Tuning a minibinder against a GNAT family acetyltransferase

The target was an acetyltransferase (GNAT) family protein from Barrientosiimonas, with this sequence: MSDVTPTPDAAVRTARVTDAPDMGVLQAQAWHHDYSGTLPQDVLAELSPDLFTATWQASLQDPPSTVHRALVATEADRVVGLAAIGPTDEPGVGELLVLTVDPSARRRGHGSRLLNAAVDTLRANDFREIRAWVPATDEQTRTFLQAAGVAPDGAFRDRELGSSPDLLREVRLVAGIVDE

The starting design was a minibinder of 76 residues: SEELKQRVKRKLIENLIDDLPSRRIRIVPRGEEGIEEVEIDVLEVFEEKLREMEEEGYDPDSLKVKVVRAILKILR

Predicted starting complex, target first:
Amino acid sequence: MSDVTPTPDAAVRTARVTDAPDMGVLQAQAWHHDYSGTLPQDVLAELSPDLFTATWQASLQDPPSTVHRALVATEADRVVGLAAIGPTDEPGVGELLVLTVDPSARRRGHGSRLLNAAVDTLRANDFREIRAWVPATDEQTRTFLQAAGVAPDGAFRDRELGSSPDLLREVRLVAGIVDE
Amino acid sequence: SEELKQRVKRKLIENLIDDLPSRRIRIVPRGEEGIEEVEIDVLEVFEEKLREMEEEGYDPDSLKVKVVRAILKILR
Repeated sequence: MSDVTPTPDAAVRTARVTDAPDMGVLQAQAWHHDYSGTLPQDVLAELSPDLFTATWQASLQDPPSTVHRALVATEADRVVGLAAIGPTDEPGVGELLVLTVDPSARRRGHGSRLLNAAVDTLRANDFREIRAWVPATDEQTRTFLQAAGVAPDGAFRDRELGSSPDLLREVRLVAGIVDE
Repeated sequence: SEELKQRVKRKLIENLIDDLPSRRIRIVPRGEEGIEEVEIDVLEVFEEKLREMEEEGYDPDSLKVKVVRAILKILR
């Protein structure tokens, strides 16, 4: 007899404005979980559920373009992951703006479902390439994206976060998304 | 170049969600073709955005203005 606990129904859908509080809590939790050893405590303290909720509410109420899309991954209607896409200033090139899965729900395929939905959405809008900026120290996300074929192209950027003089280096990963 | 800086600034404003509160961003493009490094003072970008919103008559209690002010609080 199987002793497996039933897995909640998993899905990916377009985010609604009413999802913003859940998205804000999720994003804050993921940042604190993933970067507490990397980011200064004063920066982390400002990355609150309320800040992320407000920014998601603003973006979902008035998206910057018709191409911008936010996605949520759910387990039995609980939001356990989020992603967002948008255009870049280079025609035909889209960007994965954020991809975050609740640490307690990782390794259940949510990241792959979100990435696939993001790629499908960009492809449906005639984009030929997807790009993402990933913290150089975020080996889990880099490994995940590289296994999915999204690989470094040599570009990087350095960010000063909050009042901290410390830098967060991010590397750019890219993939072609046109079916051949 | 100034054109590249303006494109990056516009992108930051349009994608409030994707750029966590950063004080300064330095971007180094790929390749050896002599592509210029870009350095953006994000605090100045959002201060200018707030001034523009006030000049355009945005409701100071609107969600958009509140978000920009919250970002400025983090950056200052």

All structures and binding effects described here were computed, and none was measured in a laboratory.

The binder laid a strand, Arg23 to Arg30, along the target's strand at Phe156 to Glu160, joining it through backbone hydrogen bonds. The preceding binder loop, Asn15 to Ser22, reached across target Trp31, Thr55, Trp56, Leu97 and Arg159. The binder's first helix offered positive charges to target Asp89 and Glu95, while its third rested against the target helix bearing Ala54 and Ala58.

1. The first trial made Arg26→Trp in the binder's strand, and predicted affinity was lower. Arg26 had paired with the backbone of target Asp158 and formed a salt bridge with its side chain, despite the positive target Arg169 nearby. Tryptophan could not supply that bridge, a plausible cost, though the variant's pose was too uncertain to confirm it. The starting design stayed.

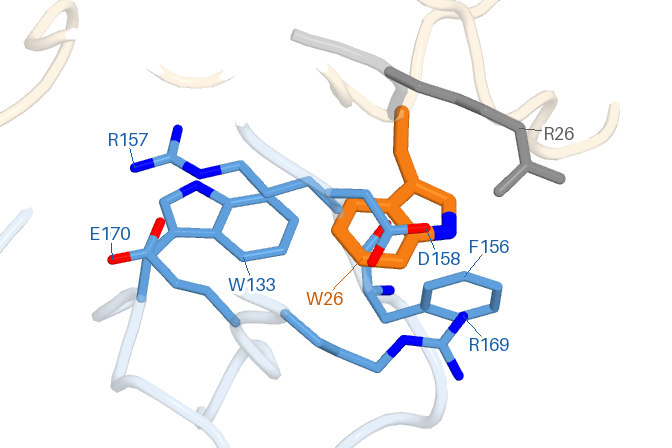
Arg26→Trp, laid onto the earlier pose near target Asp158 and Arg169, with the old side chain gray, the new one orange and target residues blue. Each close-up shows one of several predicted models, with close polar atoms joined by dashes; the description keeps to bonds found in a majority of the models.

2. Arg7→Gln, in the first helix, left predicted affinity about the same and was not kept. Glutamine still lay against target Asp89 but lost the salt bridge. Binder Arg10 formed one instead, which may have compensated.

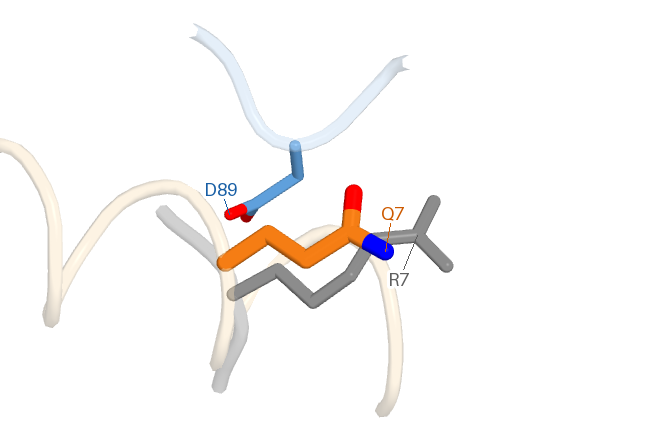
Arg7→Gln beside target Asp89.

3. With Leu20→Ile in the loop, the binder was predicted to bind better and became the best design so far. Leucine had rested on target Trp31 and made a backbone hydrogen bond to target Arg159, whereas isoleucine only grazed target Leu47, Leu51 and Phe52. Binder Ile25 gained contact with target Arg157, and binder Asp18 left target Leu97. These mixed shifts did not clearly explain the gain.

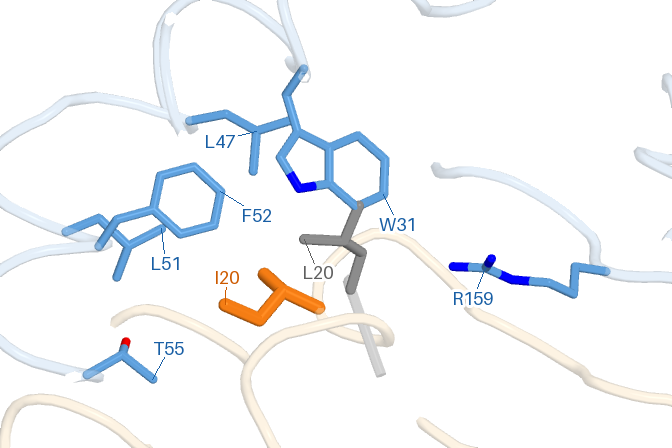
Leu20→Ile among target Trp31, Leu47, Leu51, Phe52 and Arg159.

4. Three strand changes, Arg26→Ala, Ile27→Val and Val28→Ile, gave far lower predicted affinity and were discarded. The original side chains had supplied the bridge to target Asp158 and packing against target Trp133, Arg157 and Phe156. No reliable pose emerged. Removing a charge while reshaping its neighbors may have undermined the strand pairing, but no single change could be blamed.

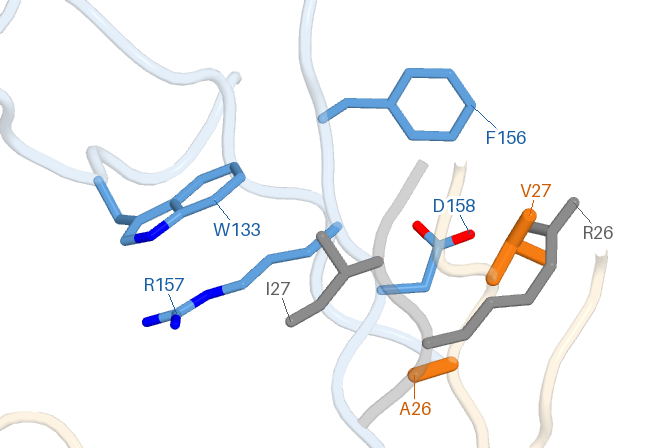
Arg26→Ala and Ile27→Val, laid onto the earlier pose by target Trp133, Phe156, Arg157 and Asp158.

5. Asp19→Asn in the loop came with Pro29→Val in the strand. Predicted affinity was higher, and both were carried forward. Asn19 gave up salt bridges to target Arg157 and Arg159, while Val29 settled against target Ala155, which proline had only brushed. Binder Pro21 reached target Val43, although binder Asp18 now lay near the similarly charged target Glu95. Added packing may have outweighed the lost bridges, but neither change was tested alone.

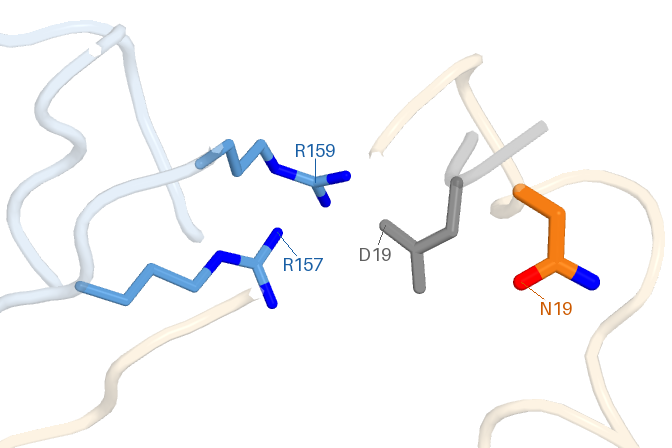
Asp19→Asn next to target Arg157 and Arg159.

6. A variant with Asp18→Asn in the loop and Ala70→Val in the third helix was predicted to bind worse and was dropped. Its contacts looked attractive: Asn18 removed the repulsion with target Glu95 and hydrogen bonded to the backbone of target Leu97, and Val70 pressed against target Leu51. Binder Pro21 lost target Val43, but the contacts gave no convincing reason for the decline.

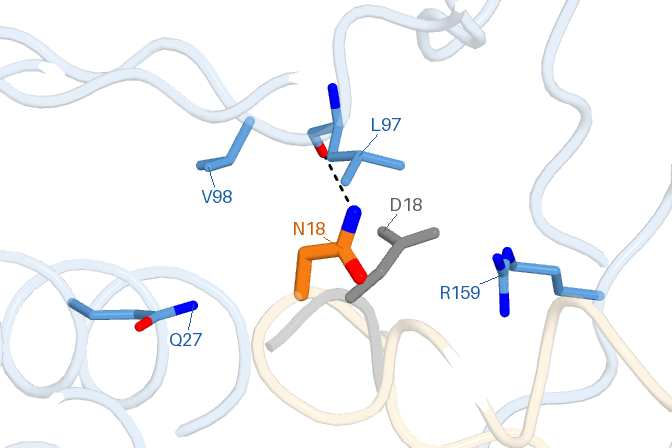
Asp18→Asn with target Gln27, Leu97, Val98 and Arg159.

7. The reversal Ile20→Leu made little difference to predicted affinity, so isoleucine stayed. In this background, either residue lay against target Trp31 and Arg159, though with leucine binder Val67 lost target Thr55. Isoleucine's earlier advantage apparently depended on the surrounding sequence.

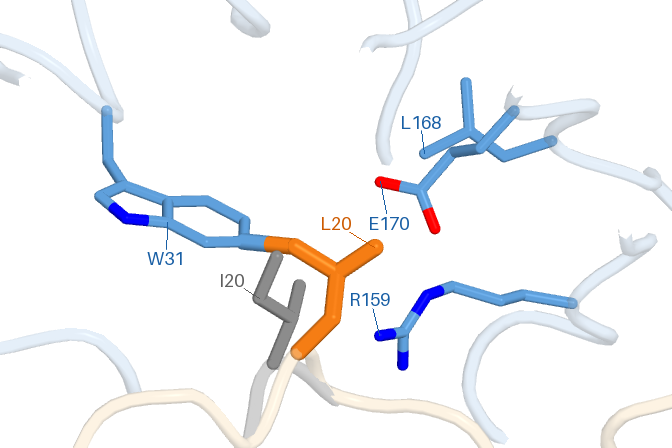
Ile20→Leu near target Trp31 and Arg159.

8. Leu4→Tyr, in the first helix, gave higher predicted affinity and joined the best design so far. Neither side chain touched the target consistently, and binder Pro21 lost contact with target Val43. The interface left this improvement unexplained.

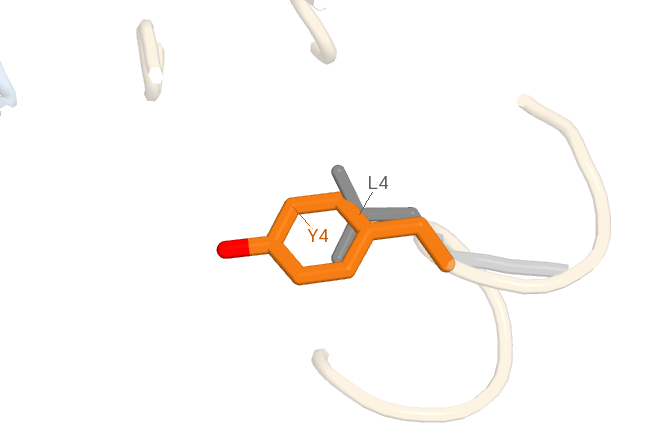
Leu4→Tyr, with no target residue close enough to draw.

9. The loop took Ile17→Met, Asp18→Asn and Ile20→Leu together, and the result was predicted to bind worse. Methionine preserved packing against target Thr55 and Trp56, Asn18 made only glancing contacts, and Leu20 engaged target Phe52 and Arg159. Farther away, binder Arg10 and Lys11 lost their bridges to target Asp89, and Lys11 also lost its hydrogen bond to target Pro87. The loop changes may therefore have unsettled the first helix. None was kept.

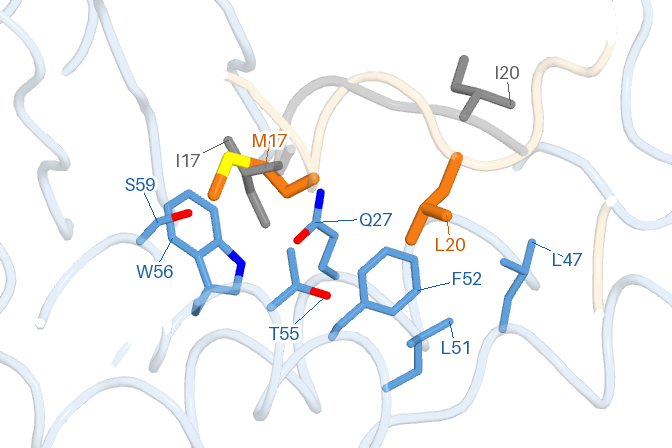
Ile20→Leu and Ile17→Met among target Leu47, Phe52, Thr55 and Trp56.

10. After Ile13→Val in the first helix, Asp18→Gln in the loop and Val67→Ile in the third helix, predicted affinity was essentially unchanged. Position 13 had no lasting target contact either way. Gln18 removed the negative charge near target Glu95, while Ile67 held target Ala54 but lost target Thr55. The effects may have been small or may have cancelled, and the set was left behind.

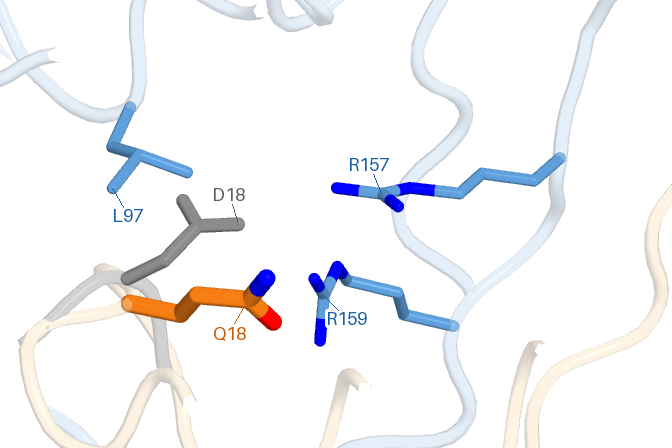
Asp18→Gln near target Leu97, Arg157 and Arg159.

11. Ile17→Val and Pro21→Phe in the loop, with Val29→Pro in the strand, were predicted to bind about as well as the best design so far, which stood. Val17 still met target Thr55 and Trp56. Phe21 kept the backbone bond to target Gly162 and added packing against target Trp31, Arg159 and Leu161. Possibly offsetting this, Pro29 loosened from target Ala155 and binder Arg10 lost its bridge to target Asp89.

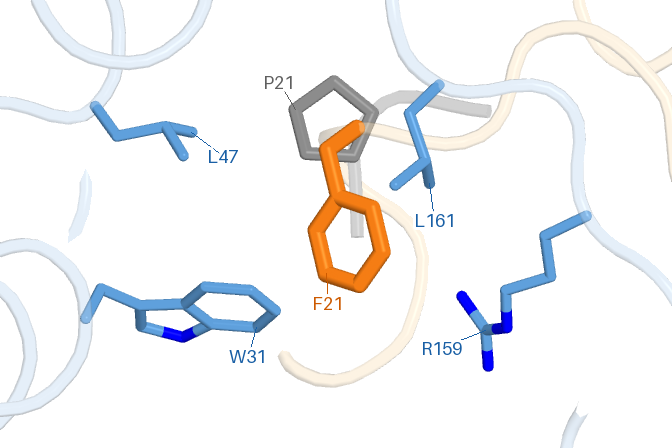
Pro21→Phe beside target Trp31, Leu47, Arg159 and Leu161.

12. This trial combined Leu12→Ile in the first helix, Arg30→Pro at the strand's end and Gly31→Arg just beyond it. Predicted affinity was higher, and all three were retained. None of the old residues had held a stable target contact in the preceding design, nor did Ile12. Pro30, however, lay against target Gly154 and Ala155, and Arg31 formed a salt bridge with target Glu90. A compact ring against small residues and a new charge pair plausibly helped, even as binder Val29 lost target Ala155 and binder Arg10 lost its bridge to target Asp89.

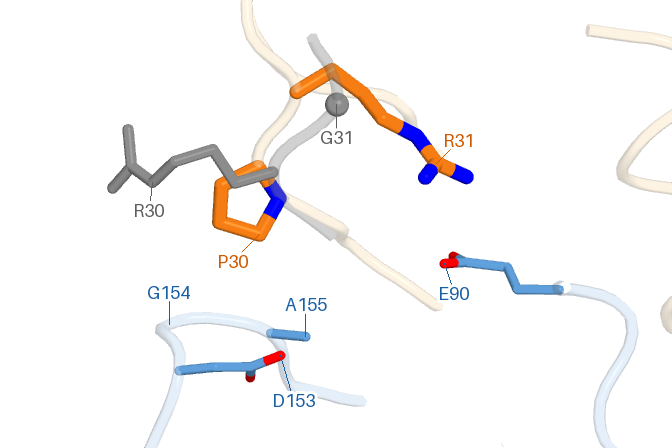
Arg30→Pro and Gly31→Arg with target Glu90, Asp153, Gly154 and Ala155.

13. Tried alone, Asp18→Gln left predicted affinity about level and was not adopted. Glutamine turned the repulsion with target Glu95 into a hydrogen bond, stayed against target Leu97 and added a backbone hydrogen bond to target Arg159. Better-looking local chemistry was not enough, perhaps because polar groups must give up bonds to water to pair with each other.

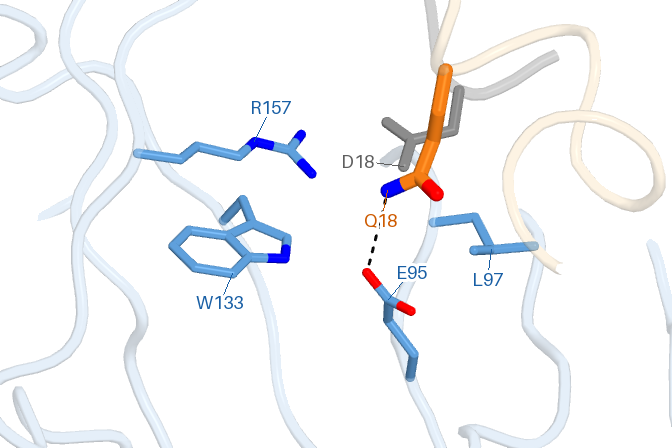
Asp18→Gln by target Glu95, Leu97, Trp133 and Arg157.

14. The loop change Ile17→Leu had no clear effect on predicted affinity, and isoleucine remained. Both residues rested on target Thr55 and Trp56, with leucine exchanging target Leu97 for target Phe52. This patch seemed to accept more than one hydrophobic shape.

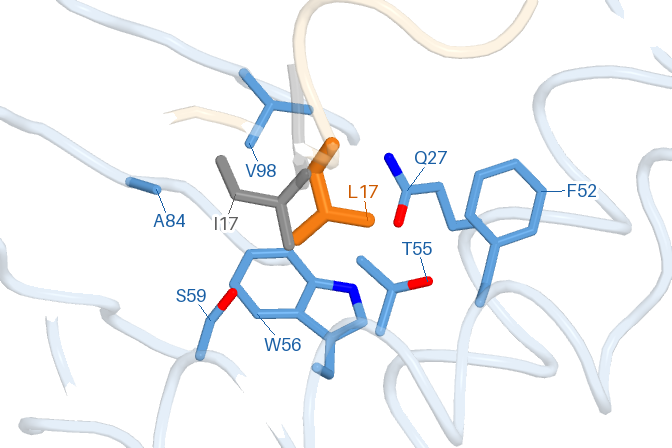
Ile17→Leu near target Phe52, Thr55 and Trp56.

15. With Lys11→Leu in the first helix, predicted affinity again stayed about the same, so lysine was retained. Leucine lost the hydrogen bond to the backbone of target Pro87 but lay against target Thr88 and Asp89. Binder Tyr4 also reached target Asp89, while binder Pro21 left target Trp31. New packing may have balanced the losses.

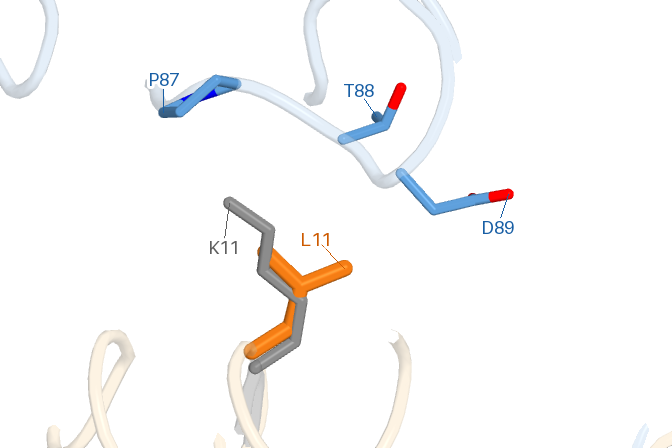
Lys11→Leu alongside target Pro87, Thr88 and Asp89.

16. Leu16→Pro and Asp18→Gln in the loop, with Leu72→Ile in the third helix, produced a design predicted to bind better, and all were kept. Pro16 sat against target Thr55, which leucine had only skimmed. Gln18 hydrogen bonded to target Glu95, and position 72 remained without a stable contact. Binder Ile17, Ile20 and Pro21 gained target Val98, Phe52 and Leu161 respectively, while some packing against target Val43 and Arg159 disappeared. Since Gln18 alone had been neutral, proline may have helped by restricting the loop's shape, though its effect was not isolated.

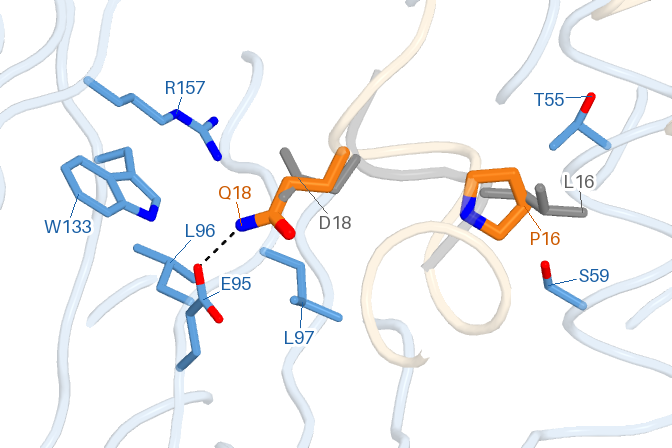
Asp18→Gln and Leu16→Pro with target Thr55, Ser59, Glu95 and Leu97.

The design from trial 16 was the best overall, with a confidently modelled interface and far higher predicted affinity than the start. It carried Leu4→Tyr, Leu12→Ile, Leu16→Pro, Asp18→Gln, Asp19→Asn, Leu20→Ile, Pro29→Val, Arg30→Pro, Gly31→Arg and Leu72→Ile.

Its sequence was: SEEYKQRVKRKIIENPIQNIPSRRIRIVVPREEGIEEVEIDVLEVFEEKLREMEEEGYDPDSLKVKVVRAIIKILR

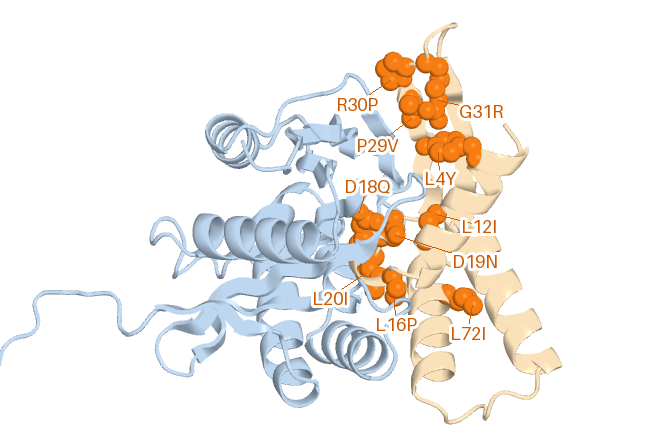
The final complex, with the target pale blue, the binder pale orange and side chains that differ from the start as orange spheres.

Against this target, the predictions favored a binder strand paired with target Phe156 to Glu160. Binder Arg24 and Arg26 supplied positive partners for target Glu160 and Asp158, while binder Ile25, Ile27 and Val28 supplied branched hydrophobic packing. At the strand's end, binder Pro30 and Arg31, the latter facing target Glu90, were favored as part of a group.

In the binder's loop, the favored pattern was a hydrophobic residue at 17 against target Thr55 and Trp56, isoleucine at 20 and a backbone bond from 21 to target Gly162. Proline at 16, glutamine at 18 and asparagine at 19 brought predicted gains only in combinations. Binder Leu63, Val67 and Ile74 provided helical packing, and binder Arg7 and Lys64 met target Asp89 and Asp62, although the charge at 7 was dispensable. Binder Tyr4 was favored without an evident contact.

The predictions argued against replacing binder Arg26 and against the combinations containing binder Asn18. They also cautioned against choosing a change for its new contacts alone, since several such variants brought no predicted gain.